Researcher: The target is a Cache domain-containing protein from a Rhodocyclaceae bacterium.

Target sequence: MSTWKTLAIAATLGLSALSATAGQMQPQKDAQGFSVYRSAPGKADQLLDRAIEYMQDNSTERAFAAFNNQAGSFHDNDLYVFVVGINDGVMHAYGGAPEAIVGENVLELKDAAGKPIVQAMLETLKREEQGQVDYVWLNRVTNKVEPKTTVVRRVGDYMVGVGYYTLGH

Starting nanobody, numbered sequentially along its chain: QVQLVESGGGLVQPGGSLRLSCAASGFSITKAFMYWVRQAPGKGPEWLSHMDPSGSDTKYTDSVKGRFTISRDNAKNTLYLQMNSLKPDDTAVYYCVAFNLLLGGRDYWGQGTQVTVSS

This is the structural model for those sequences.
């Protein structure tokens, strides 16, 4: 169980964190104030296919810049493309928050439950050209850590992925 | 070691302004998602505003939009909340919260600063 501080009511100081409620679901709005929805799995698959096609038709430099452009066509609501170098473990693209993680070695990255998520993704690609991993991750649209399913594919020396959030089943 | 320290709270009359500060240490605020959260007496926490690591994507809840402004000073590693047109309903303890993807996928909270709006 992840331990987030449970804040004391105004009459109480220093209340220990008994359970994590940080990032509790709030109505999510875009920059114009409209409500947003979690994307369907099929849209994640479509985005991944389009990203791979783009990588086949463009230099890696051009493709990573496109995936890192949060105002571009590879960022759709809660969907974005990430790319990890298979040989170096470096995050080359991360459309969710490029400044937070691009350029970092993410091989040892764990989710809030302690799962080594990048290693799990790479393991799925040892036998297949495509794999799928379930883990927990911050949903930037809802501001909560939520269950996520991510599909990854091998493209040359890179692992390319798109994930979609689930309802916790 | 990660630490967030809020300051700038106090007593203010309705219609007044305050600027809250959140000094961060142990990580760069340019690598984190930064939040302002408040908790009024007898109520649950209300997530007011946040800023992504780029500093350019900011969001506000409807109750504060147009009155509150989130900003940061990267050189001081400090997050701010400018609060204008304050109302008695804004009375609460205000918290700074950070989420950094590289620090194990968890949030970090400051101790909070009290804001009281009354005549």
């Amino acid at each position: 169980m992840s331990t987030w501080k449970t804040l004391a009511i105004a009459a109480t100081l220093g209340l220990s964190a008994l359970s994590a409620t940080a990032g509790q679901m709030q109505p999510q709005k875009d920059a114009q104030g409209f409500s947003v929805y979690r994307s369907a799995p099929g849209k994640a698959d479509q985005l991944l296919d389009r990203a791979i096609e783009y990588m086949q038709d463009n230099s890696t430099e051009r493709a990573f810049a496109a995936f890192n452009n949060q105002a571009g066509s590879f960022h759709d609501n809660d969907l974005y493309v990430f790319v990890v170098g298979i040989n170096d473990g470096v995050m080359h693209a991360y459309g969710g928050a490029p400044e937070a993680i691009v350029g970092e070695n993410v091989l040892e990255l764990k989710d809030a439950a302690g799962k080594p998520i990048v290693q799990a993704m790479l393991e799925t690609l040892k036998r297949e050209e495509q794999g799928q991993v379930d883990y927990v991750w911050l949903n930037r649209v809802t501001n909560k850590v939520e269950p996520k399913t991510t599909v990854v594919r091998r493209v040359g020396d890179y692992m390319v992925g798109v994930g979609y959030y689930t309802l916790g089943h | 070691q990660v630490q967030l320290v809020e300051s700038g709270g106090g007593l203010v009359q309705p219609g007044g302004s305050l600027r809250l500060s959140c000094a961060a240490s142990g990580f760069s605020i340019t690598k984190a998602f930064m939040y302002w959260v408040r908790q009024a007496p007898g109520k649950g926490p209300e997530w007011l505003s946040h800023m992504d690591p780029s500093g350019s994507d900011t969001k506000y809840t409807d109750s504060v939009k147009g009155r509150f402004t989130i900003s940061r000073d990267n050189a001081k590693n400090t997050l701010y909340l400018q609060m204008n047109s304050l109302k008695p309903d804004d009375t609460a303890v205000y918290y700074c919260v950070a989420f950094n993807l590289l620090l194990g996928g968890r949030d970090y909270w400051g101790q909070g600063t009290q804001v009281t709006v009354s005549s």

Modeller: All structures and outcomes here are computed predictions, not measurements.

Researcher: The first step changes the binder's P to R at position 53. How does it rank against the starting design?

Modeller: Far below it in predicted binding. P53, in CDR2, rests against target A97, E99 and A100, while the arginine variant has no reliable pose. A long, charged side chain may fit poorly where the compact ring sits.

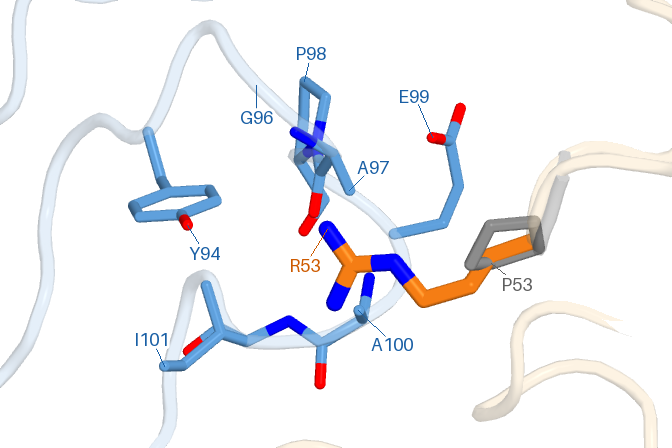
P to R at position 53, overlaid on the earlier pose near target A97, E99 and A100, with the old side chain gray, the new orange and target residues blue. These views use one predicted model apiece and draw its polar contacts as dashes; some don't hold up in repeat predictions, and the text doesn't count them.

Researcher: Does F to W at position 33, with D to T at position 107, enhance binding?

Modeller: No, it reduces predicted binding. F33, in CDR1, meets target A97, L138 and R140; D107, in CDR3, has no stable partner. Tryptophan might crowd that patch, but the variant's placement is uncertain and neither substitution is isolated.

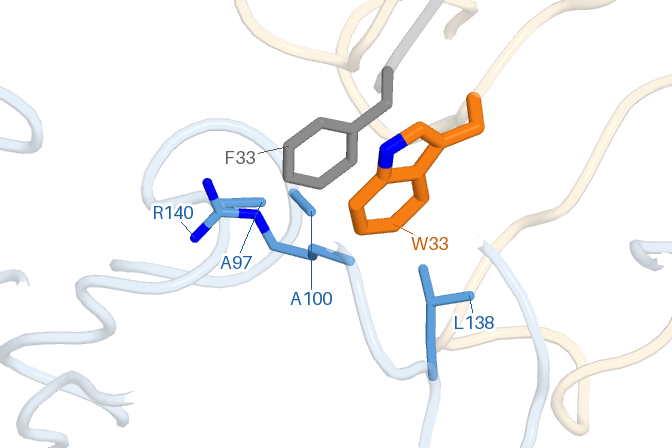
F to W at position 33, beside target A97, L138 and R140.

Researcher: Which way does binding move with F to L at position 99 and G to A at position 105?

Modeller: Predicted binding stays about level, so neither CDR3 substitution is kept. Leucine preserves phenylalanine's contact with target L138. The pose shifts, and alanine lies against target W137, whereas glycine only grazes target A112 and V145.

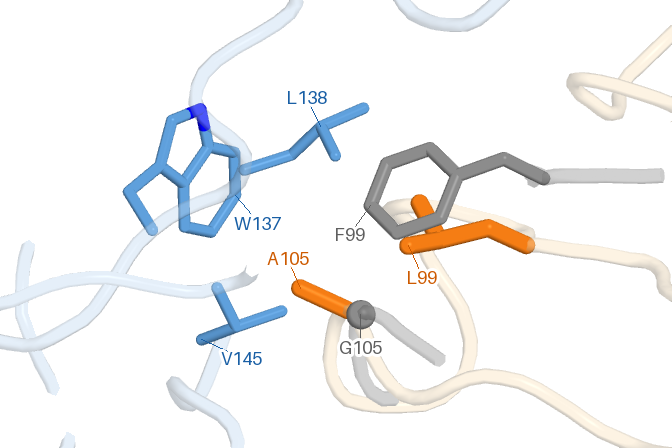
F to L at position 99 and G to A at position 105, near target W137, L138 and V145.

Researcher: Would F to Y at position 33, with L to K at position 102, hurt binding?

Modeller: Yes, it's predicted to hurt badly, leaving no dependable pose. L102, in CDR3, lies against target I101 and E104. A charge beside that isoleucine could be costly, as could a hydroxyl near target A97 and L138.

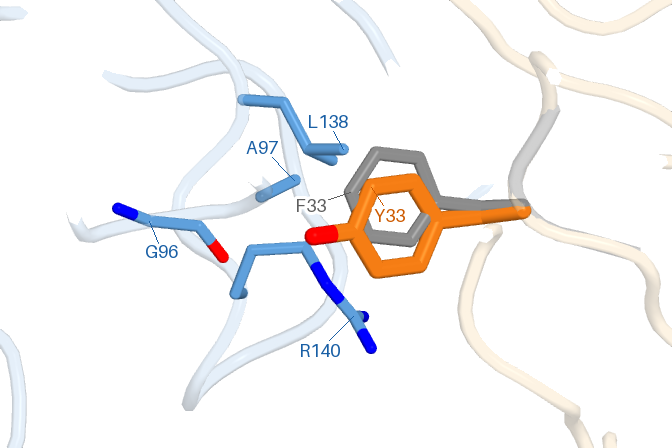
F to Y at position 33, overlaid on the earlier pose near target A97, L138 and R140.

Researcher: True or false: L to V at position 102, alone, would favor binding.

Modeller: False; it is predicted to disfavor binding. Valine is still hydrophobic, but may be too short to reach target I101 and E104 as leucine does. Its own contacts are uncertain.

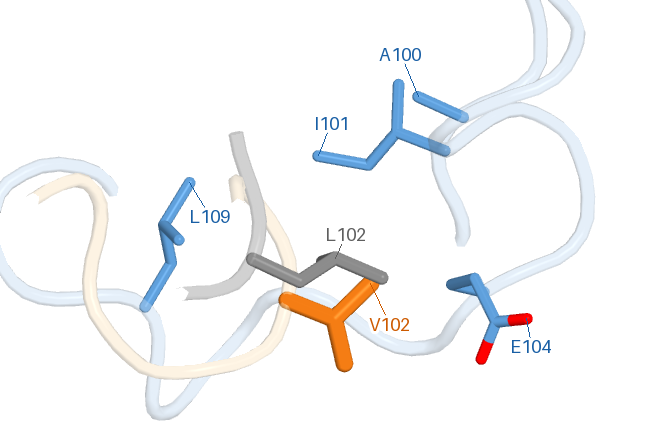
L to V at position 102, beside target I101 and E104.

Researcher: How does F to P at position 33, with K to R at position 59, rank?

Modeller: Below the starting design in predicted binding, and without a clear placement. K59, in CDR2, has no consistent target contact. Proline removes the aromatic ring beside target L138 and R140 and may distort CDR1, though either substitution could contribute.

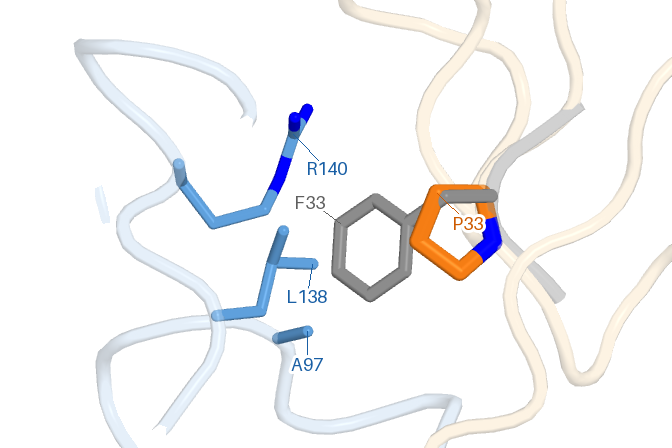
F to P at position 33, overlaid on the earlier pose near target A97, L138 and R140.

Researcher: Does K to N at position 31 enhance binding?

Modeller: No, it greatly reduces predicted binding. K31, in CDR1, forms a salt bridge with target E104, hydrogen-bonds to the backbone of target E99 and touches target A100. The variant has no trustworthy pose; short, neutral asparagine probably lacks the necessary reach and charge.

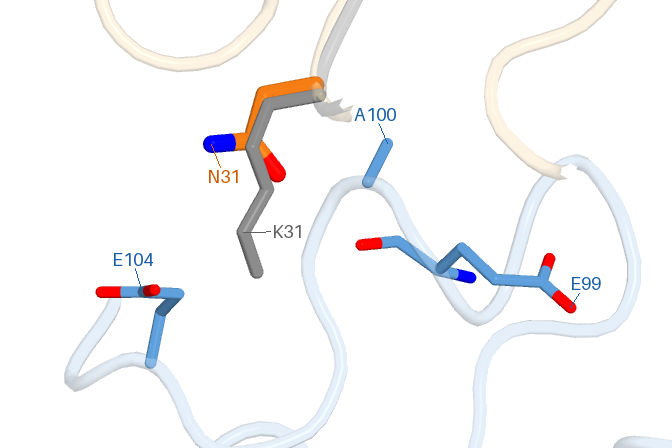
K to N at position 31, overlaid on the earlier pose near target E99, A100 and E104.

Researcher: Which way does binding go with F to I at position 33 and F to W at position 99?

Modeller: Sharply downward in the prediction. Both phenylalanines contact target L138, so shrinking one while enlarging the other may spoil their shared fit. The new contacts are unresolved.

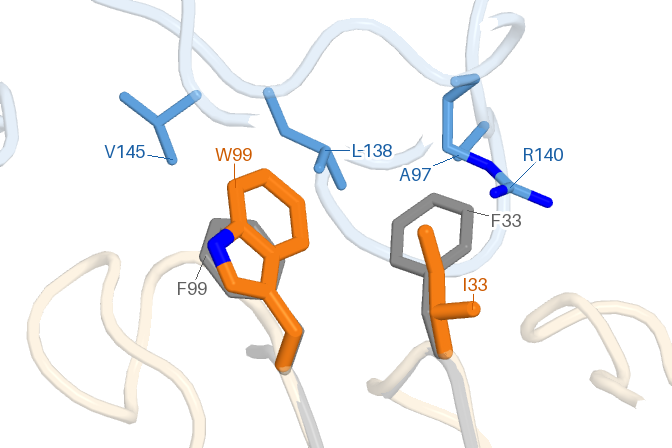
F to I at position 33 and F to W at position 99, overlaid on the earlier pose near target L138 and R140.

Researcher: Would K to R at position 31, with D to E at position 52, hurt binding?

Modeller: No, it is predicted to help greatly, and this becomes the best design so far. In a shifted pose, R31 keeps lysine's interactions and adds packing against target E104. In CDR2, D52 only brushes target R140, whereas E52, one carbon longer, forms a salt bridge with it. Extra reach plausibly helps at both sites, but their contributions cannot be separated.

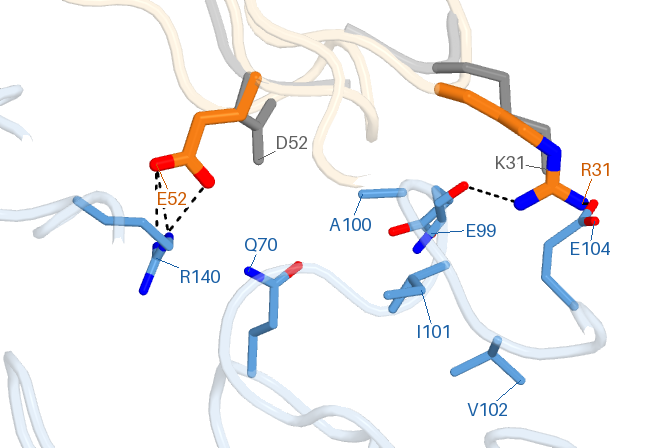
K to R at position 31 and D to E at position 52, with target E99, E104 and R140.

Researcher: True or false: R to A at position 31, with E to K at position 52, would favor binding.

Modeller: False; it strongly disfavors predicted binding, and no convincing pose emerges. Alanine cannot form the salt bridge to target E104, and lysine would bring a like charge toward target R140.

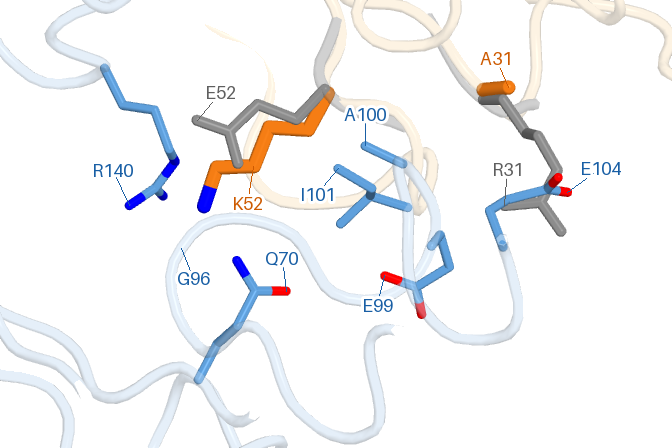
R to A at position 31 and E to K at position 52, overlaid on the earlier pose near target E104 and R140.

Researcher: How does G to A at position 105, alone, rank against the best design so far?

Modeller: Below it in predicted binding. Glycine skims target K110 and A112; alanine meets target D111 as the pose moves. That contact doesn't explain the decline, though the loop may prefer glycine's flexibility in this background.

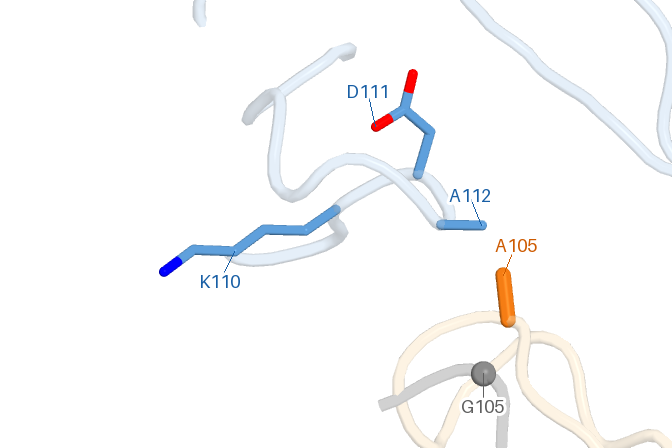
G to A at position 105, beside target K110, D111 and A112.

Researcher: Does E to V at position 52, with P to T at position 53, enhance binding?

Modeller: No, predicted binding falls steeply, and the variant cannot be placed reliably. Valine cannot pair with the charge of target R140, and threonine replaces the rigid ring against target E99 and A100. Either loss could matter.

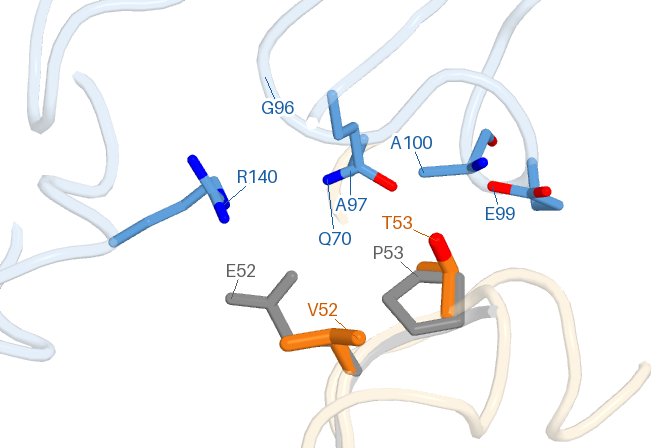
E to V at position 52 and P to T at position 53, overlaid on the earlier pose near target E99, A100 and R140.

Researcher: In which direction do L to F at position 101 and G to M at position 105 take binding?

Modeller: Downward, by prediction. L101, in CDR3, contacts target Y94 and W137; phenylalanine adds target A100, I101 and L138. Methionine replaces glycine's glancing contacts with packing against target D111, A112 and W137. The pose changes, and binder D57 gains a salt bridge to target R140. These added contacts don't account for the decline.

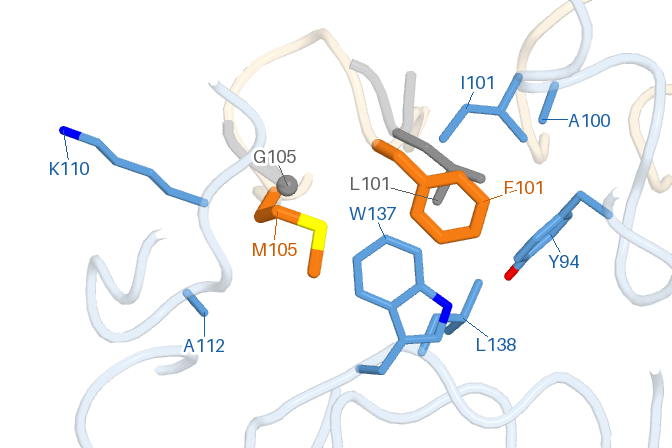
L to F at position 101 and G to M at position 105, near target Y94, A112 and W137.

Researcher: Would D to L at position 107 hurt binding?

Modeller: No, it is expected to help, and it is carried forward. Aspartate hardly reaches target L7, A8 and I9, while leucine settles against target L138 and N143, plausibly extending the hydrophobic contact.

As the pose shifts, binder R31 gains a hydrogen bond to the backbone of target V102, framework W47 meets target N143, and binder F99 reaches target R140. Binder F33 loses target L138, and binder Y35 loses its hydrogen bond and packing with target N143.

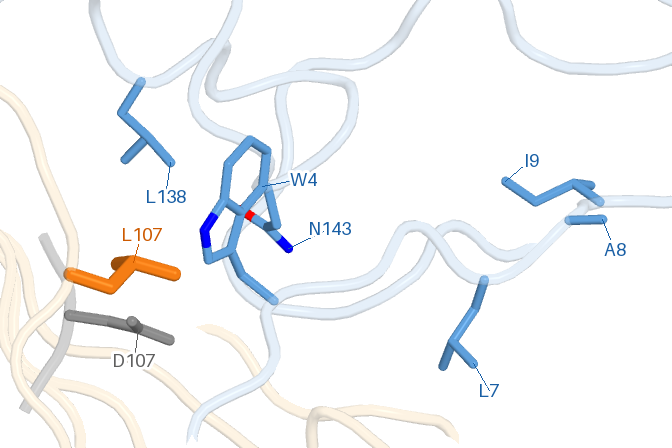
D to L at position 107, with target L7, A8, I9, L138 and N143.

Researcher: True or false: F to I at position 33, with F to L at position 99, would favor binding.

Modeller: True in the prediction, and both are kept. I33 retains target R140 but gives up target A97, while L99 retains target L138 and R140. With another shift in pose, binder S54 and S56 gain hydrogen bonds to target E99, and binder L101 reaches target A100.

The smaller pair may let neighboring loops settle closer. The same isoleucine fares badly alongside tryptophan at position 99 in the starting design, so its value may depend on its surroundings.

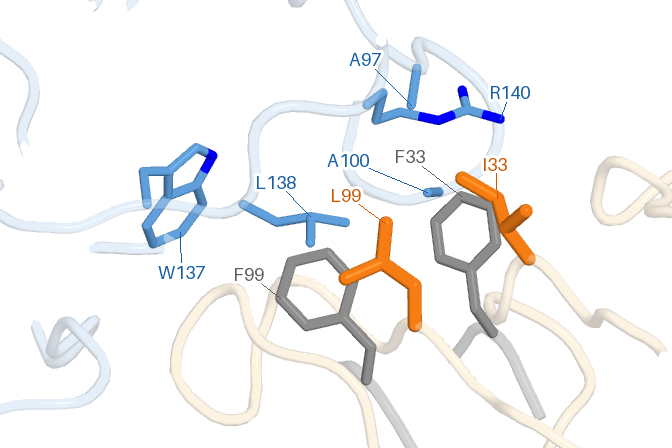
F to I at position 33 and F to L at position 99, near target A97, L138 and R140.

Researcher: Which design is best overall?

Modeller: The one carrying R31, I33, E52, L99 and L107. Its predicted binding is far better than the starting design's, and its interface is confidently modelled.

Final sequence: QVQLVESGGGLVQPGGSLRLSCAASGFSITRAIMYWVRQAPGKGPEWLSHMEPSGSDTKYTDSVKGRFTISRDNAKNTLYLQMNSLKPDDTAVYYCVALNLLLGGRLYWGQGTQVTVSS

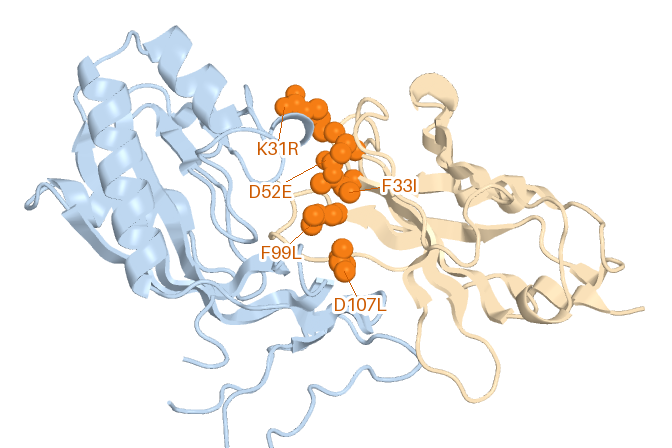
The whole final complex, with the target pale blue, the binder pale orange and side chains that differ from the start as orange spheres.

Researcher: What does this target want from a binder?

Modeller: The predictions favor long, complementary charges: binder R31 against target E104, and binder E52 against target R140. Around target L138 and R140, they favor aliphatic side chains together at binder positions 33, 99 and 107.

They also favor keeping binder P53 and the serines at 54 and 56 beside target E99, binder L101 against target Y94 and W137, and binder L102 against target I101. Glycine suits position 105, where its backbone hydrogen-bonds to that of target L138.

They argue against a short, neutral residue at 31, arginine at 53 and valine at 102. With less certainty, because those substitutions come in pairs, they disfavor losing the negative charge at 52 or adding bulk at 33, 99 or 101.